User: The target is an mRNA interferase from Pseudomonadota: MTELKRGQIWEVDLNPQTHREEPAKRNRPALVIQTDLLNDAGHPTTIIVPGTSQIEREDCFPLRVALGKLPGLAYETDLLIDQVRAVSNRRFIGGRPVARLGTDYMSKVEEALRLLLKL
The starting minibinder is: QSPYSGMTDEQVLERIEALYDRNGGAISSEEFQRIVADLERSNPALAAKYPDMDAMIDAIERRR

Predicted structure:
Amino acid sequence: MTELKRGQIWEVDLNPQTHREEPAKRNRPALVIQTDLLNDAGHPTTIIVPGTSQIEREDCFPLRVALGKLPGLAYETDLLIDQVRAVSNRRFIGGRPVARLGTDYMSKVEEALRLLLKL
Amino acid sequence: QSPYSGMTDEQVLERIEALYDRNGGAISSEEFQRIVADLERSNPALAAKYPDMDAMIDAIERRR
């Protein structure tokens, strides 16, 4: 598995455990926002912001950051900032990221997190 | 033939930056792999400077 780095988008298995009898669930794109200090140390969980293909027409900043239709993502995607969470590294799918966000996107995500967490 | 044939390192990076900007400030894994594969044919020394997407984006960001 490729090393996780801050700013990467991965496909992540976010399905709850209670779905074991319904196997056909799709993975969701998620942004790695965890510091590379932990990523480089091999921390066994990773803090992510999940994405959704259920797009809001109106800009919902800071609850959402719109990515539009990035190449490498199957669908137009919004990042759900208020659903930031830690997930087990075992949930990362495909062995490598599907995209990498630059400073403009990351600054917008960071601003949204600051607002939502009152930092 | 590589679309990067005859380009300087700076001209290549300018072209990659244009793609990055069209994406709103991002690069996909597919775009990265295509760029590196094309560079391997015309400028393998430059291709070696981009072992991953992080290195490519870092190079773009340093120009700005």
Where do they meet?

Reply: Binder Gly25, Ile27 and Ser29 form backbone hydrogen bonds with target Gly102, Arg100 and Val98, along a strand. A binder helix carrying Met53 through Glu61 lies alongside. All structures and binding outcomes here are computed, not measured.

User: Binder Arg64 grazes target Asp104. Does p.Arg64Gln improve binding?

Reply: No, predicted binding stays about the same. Gln64 makes no lasting contact, suggesting a dispensable side chain, though binder Gln33 gains a hydrogen bond to target Arg96. The start remains the parent, which only a better candidate replaces.

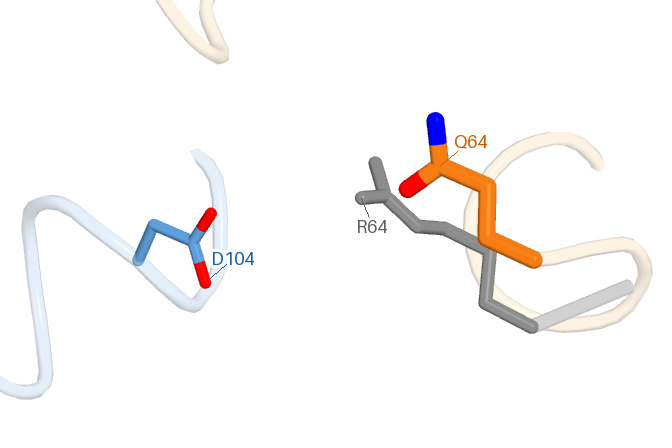
Substitution p.Arg64Gln near target Asp104, with the old side chain gray, the new orange and the target blue. Each close-up shows one of several predicted models, with close polar atoms joined by dashes; the description keeps to bonds found in a majority of the models.

User: Binder Ala26 nestles against target Leu70, Leu101 and Tyr105, while binder Glu61 hydrogen-bonds to target Thr103. Is the target held less tightly after p.Ala26Thr/p.Glu61Lys?

Reply: Yes, far less tightly in the prediction, with no reliable pose. Crowding or charge reversal could be responsible, but this candidate cannot separate them.

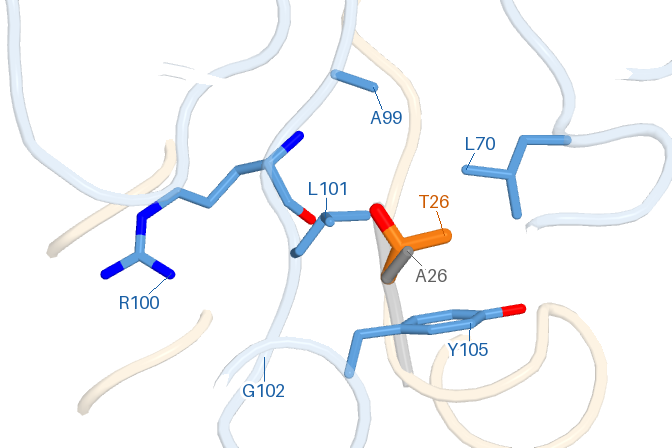
Substitution p.Ala26Thr, overlaid on the parent's pose, near target Leu70, Leu101 and Tyr105.

User: Binder Ser28 touches target Pro71. I'm considering ordering p.Ser28Trp. Does it bind better or worse?

Reply: Worse; predicted binding drops sharply. No dependable complex emerges, perhaps because tryptophan is too bulky here.

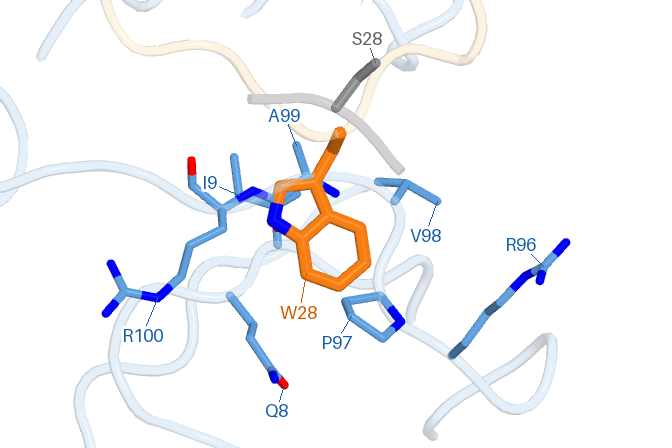
Substitution p.Ser28Trp, overlaid on the parent's pose, near target Gln8 and Arg96 through Arg100.

User: Binder Gly24 brushes target Tyr105. Is p.Gly24Ile worse than the parent?

Reply: Yes, it is predicted to be far worse, and its placement is uncertain. This loop may need glycine's backbone freedom.

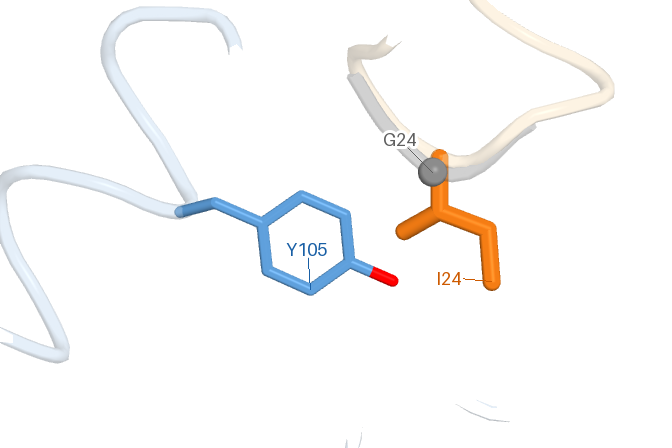
Substitution p.Gly24Ile beside target Tyr105.

User: Binder Gln33 just reaches target Arg96. Estimate whether p.Gln33Asp improves, impairs or maintains binding.

Reply: It is expected to improve binding. Asp33 forms a salt bridge with that arginine, the likely reason, and binder Ser29 gains a hydrogen bond to target Pro97's backbone. This becomes the parent.

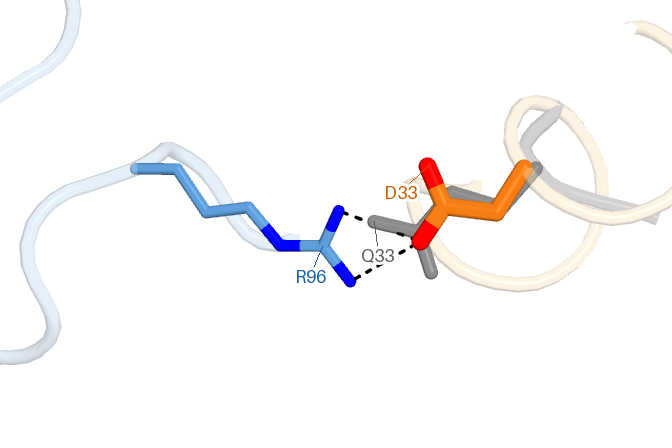
Substitution p.Gln33Asp beside target Arg96.

User: Binder Ile27 pairs backbones with target Arg100, and binder Ser29 contacts target Pro97 and Val98. Does p.Ile27Leu/p.Ser29Leu bind better?

Reply: Yes, predicted binding goes up, making this the parent. Backbone pairing persists, Leu29 trades the Pro97 bond for packing against target Arg96, and binder Asp58 gains a salt bridge to target Arg100. These contacts may help, but neither substitution earns individual credit.

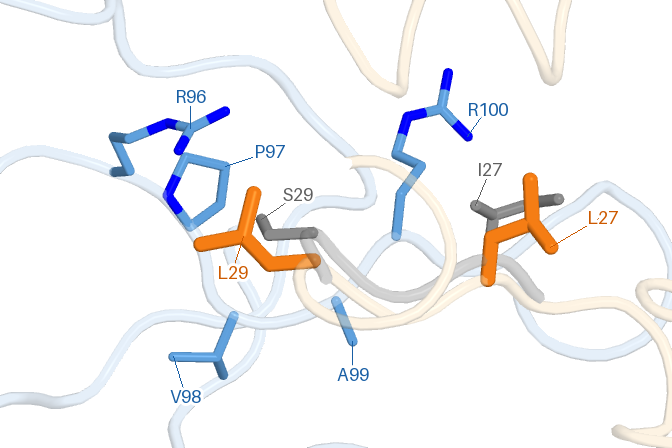
Substitutions p.Ile27Leu/p.Ser29Leu along target Arg96 through Arg100.

User: Binder Ala26 still sits against target Leu70, Leu101 and Tyr105. Will p.Ala26Gly loosen binding?

Reply: Yes, modelled binding is far weaker. Glycine only skims target Arg100 through Gly102. Alanine's methyl probably fills a hydrophobic hollow and steadies the binder's strand.

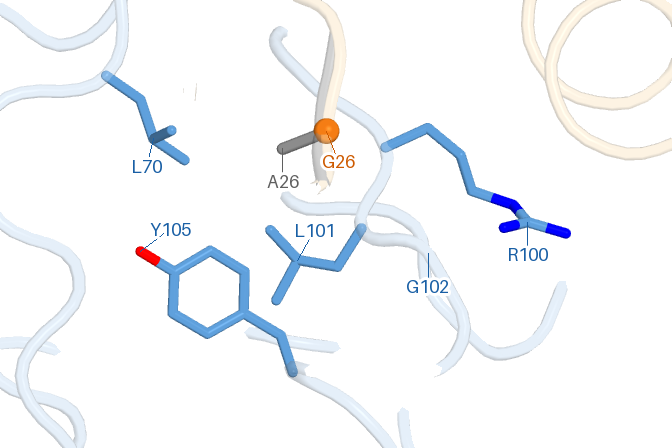
Substitution p.Ala26Gly near target Leu70, Leu101 and Tyr105.

User: Binder Asp33 pairs with target Arg96. Would p.Asp33Thr be a better or worse candidate to order?

Reply: Worse; predicted binding drops. Thr33 has no stable contact, and binder Asp58 loses its bridge to target Arg100. Negative charge seems to matter here.

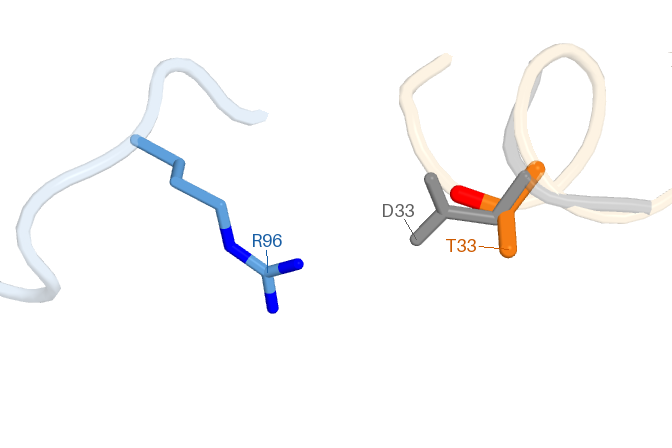
Substitution p.Asp33Thr beside target Arg96.

User: Binder Ile57 rests against target Arg100. Is p.Ile57Val worse than the parent?

Reply: No, it is predicted to be better, and becomes the parent. Valine, one carbon smaller, touches the same arginine, so the contacts don't explain the gain.

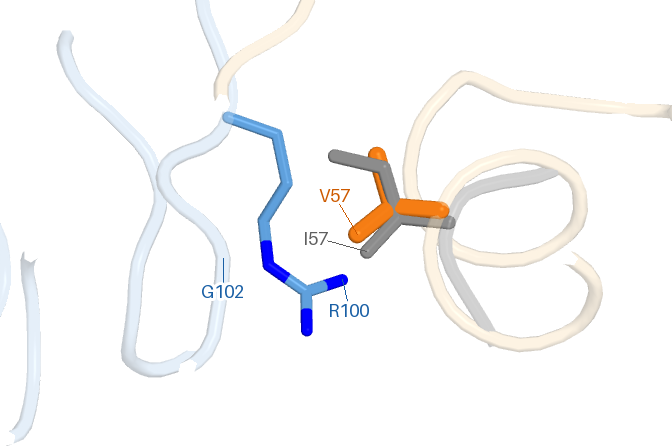
Substitution p.Ile57Val near target Arg100 and Gly102.

User: Binder Asp54 touches the target's Lys5, hydrogen-bonds to its Gln8 and salt-bridges its Arg100. Estimate the effect of p.Asp54Tyr.

Reply: Severe impairment is expected. Tyrosine lies against target Lys5 and Arg100, but both polar links vanish, as does binder Asp58's bridge. Packing apparently cannot replace an acid at this positive patch.

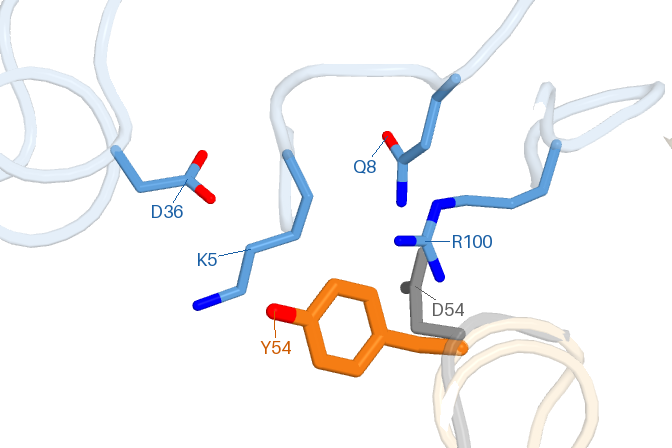
Substitution p.Asp54Tyr among target Lys5, Gln8, Asp36 and Arg100.

User: Binder Tyr20 leans on target Gly102. Does p.Tyr20Asn improve binding?

Reply: No, predicted binding is much worse. Asn20 loses steady contact, and binder Asn23 loses a backbone hydrogen bond to target Tyr105. The ring may supply reach and support neighboring residues.

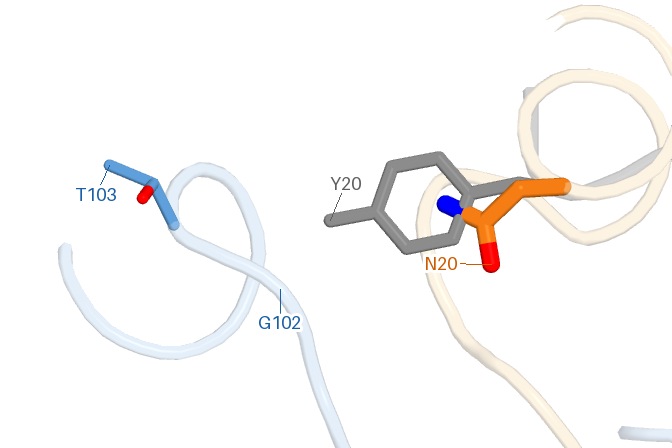
Substitution p.Tyr20Asn near target Gly102 and Thr103.

User: Binder Glu61 hydrogen-bonds to both backbone and side chain of target Thr103. Is the target held less tightly after p.Glu61Asn?

Reply: Yes, far less tightly, as modelled. Only the side-chain bond survives, and binder Asn23 loses its bond to target Tyr105. Glutamate's length and charge probably suit this spot.

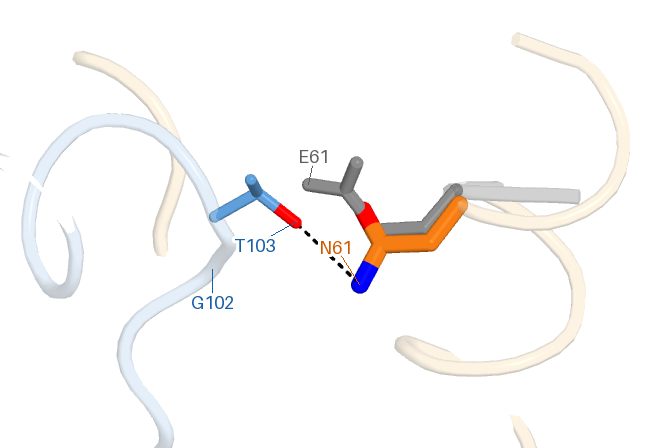
Substitution p.Glu61Asn near target Gly102 and Thr103.

User: Binder Leu29 contacts target Arg96 and Val98. If I order p.Leu29Ser, should I expect better or worse binding?

Reply: Neither; the prediction is about the same. Serine keeps the target Val98 contacts and bonds to target Pro97's backbone, while binder Tyr20 leaves target Gly102. Backbone pairing may matter more here than the side chain. The parent keeps leucine.

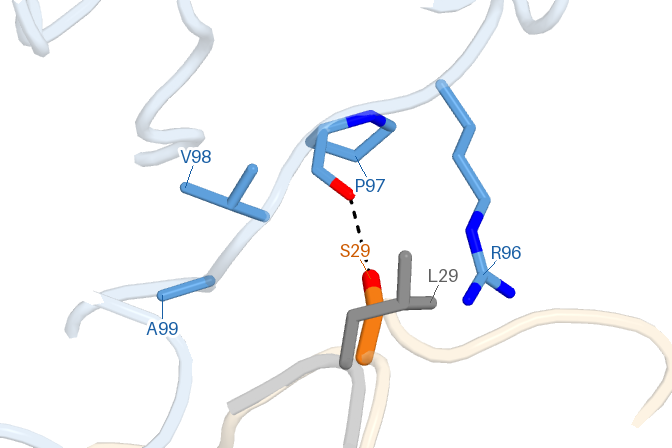
Substitution p.Leu29Ser along target Arg96 through Ala99.

User: Returning to binder Glu61 and its bonds to target Thr103, is p.Glu61Arg worse than the parent?

Reply: Yes, predicted binding is far worse. Those bonds disappear, as does binder Asn23's bond to target Tyr105. The new positive charge sits near target Arg100 and probably repels it.

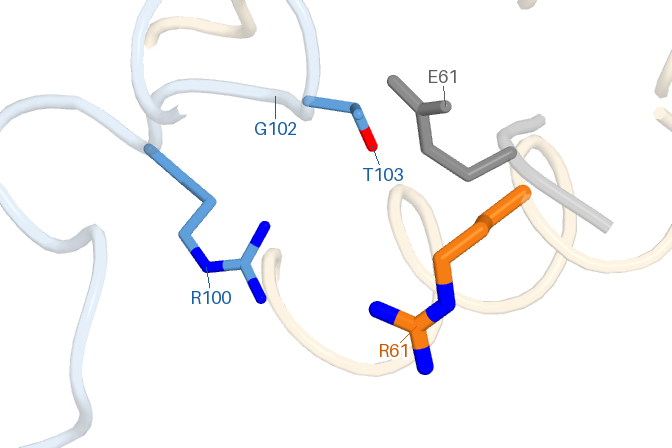
Substitution p.Glu61Arg near target Arg100, Gly102 and Thr103.

User: Binder Leu27 pairs backbones with target Arg100. Estimate what p.Leu27Ala does.

Reply: It is expected to maintain binding. Binder Tyr20 slips off target Gly102, but the pairing holds, presumably because it needs no large side chain. The parent is unchanged.

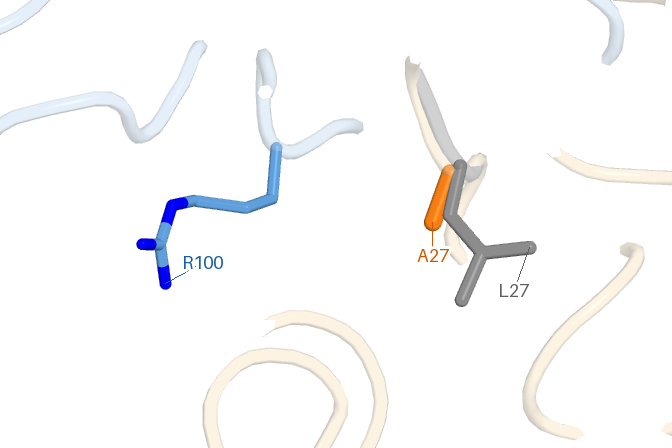
Substitution p.Leu27Ala beside target Arg100.

User: Binder Leu29 touches target Arg96 and Val98, and binder Val57 touches target Arg100. Does p.Leu29Phe/p.Val57Ala bind better?

Reply: No, predicted binding is worse. Both positions keep their partners, and target Gly102 meets binder Glu61 instead of Tyr20. Binder Asp33 loses its bridge to target Arg96, a plausible cost that cannot be assigned to either substitution.

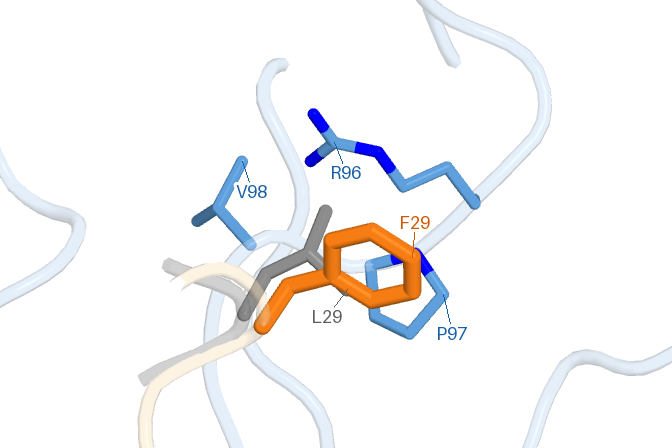
Substitution p.Leu29Phe near target Arg96, Pro97 and Val98.

User: With binder Val57 against target Arg100, will p.Val57Gln loosen binding?

Reply: Yes, computed binding is far weaker, although glutamine keeps that contact and adds a hydrogen bond to target Leu101's backbone. Accommodating a longer, polar group may cost more than the bond repays.

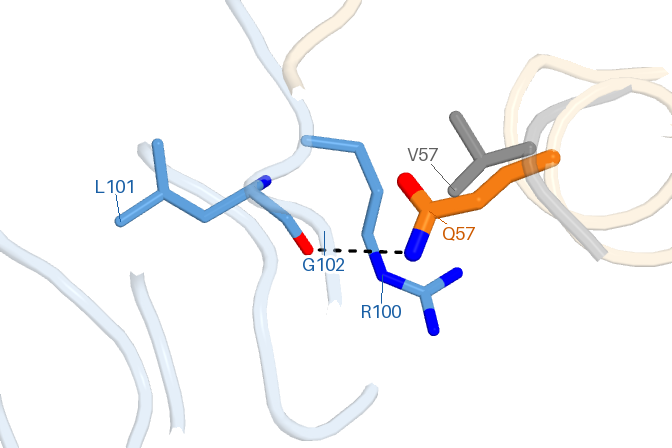
Substitution p.Val57Gln near target Arg100, Leu101 and Gly102.

User: Binder Met53 spans target Pro97, Ala99 and Arg100. Is p.Met53Gln better or worse to order?

Reply: Worse; predicted binding drops. Glutamine touches the target's Ala99 and bonds to its Pro97 backbone but loses its Arg100, while binder Tyr20 leaves target Gly102. Methionine's nonpolar packing seems the better fit.

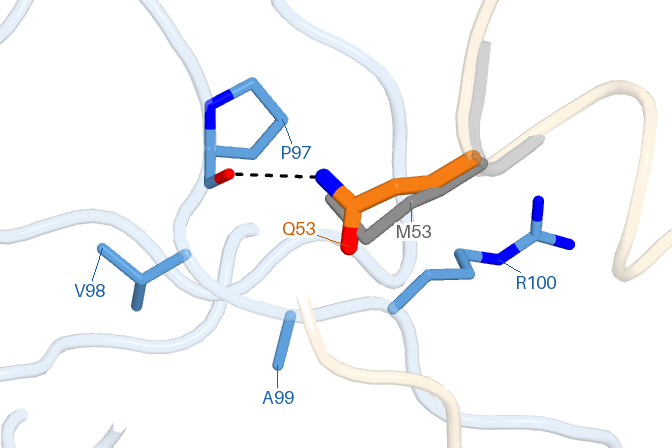
Substitution p.Met53Gln along target Pro97 through Arg100.

User: Binder Glu61 still bonds to target Thr103. Is p.Glu61Met worse than the parent?

Reply: Yes, it is predicted to be worse. Methionine merely grazes that threonine, so lost hydrogen bonding is the likely cause. The contacts don't explain why it suffers less than asparagine.

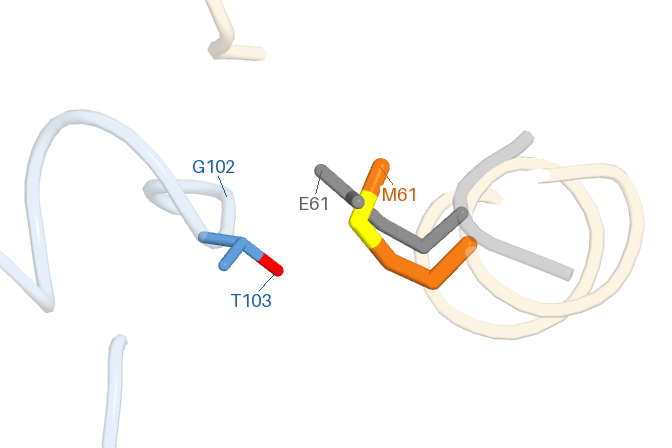
Substitution p.Glu61Met near target Gly102 and Thr103.

User: Which design is best overall?

Reply: The candidate carrying p.Ile27Leu/p.Ser29Leu/p.Gln33Asp/p.Ile57Val, which has a confidently modelled interface and far better predicted binding than the start: QSPYSGMTDEQVLERIEALYDRNGGALSLEEFDRIVADLERSNPALAAKYPDMDAMVDAIERRR

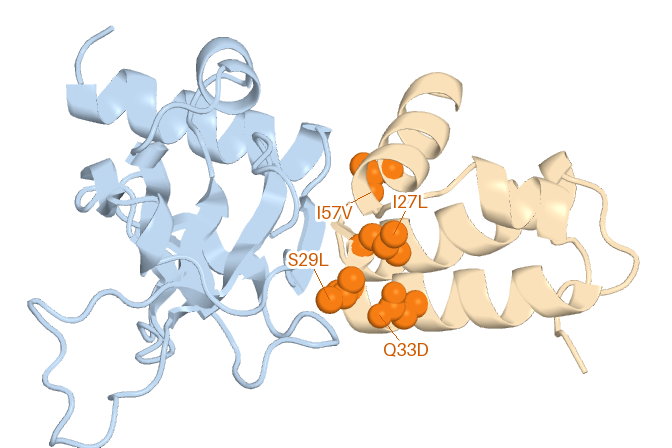
The final complex, with the target pale blue, the binder pale orange and substituted side chains as orange spheres.

User: What does this target want from a binder?

Reply: The predictions favor backbone pairing through binder positions 25, 27 and 29, with some side-chain freedom at the latter two. Around it, they favor the binder's flexible Gly24, small Ser28, aromatic Tyr20 and the methyl of Ala26, with nonpolar Met53 and compact Val57 against target Arg100.

They also favor binder acids: Asp33 facing target Arg96, Asp54 and Asp58 facing target Arg100, and Glu61 reaching target Thr103. They disfavor bulk at binder positions 24 and 28, glycine at 26, polar amides at 20, 53 and 57, and losing the acids at 33, 54 or 61.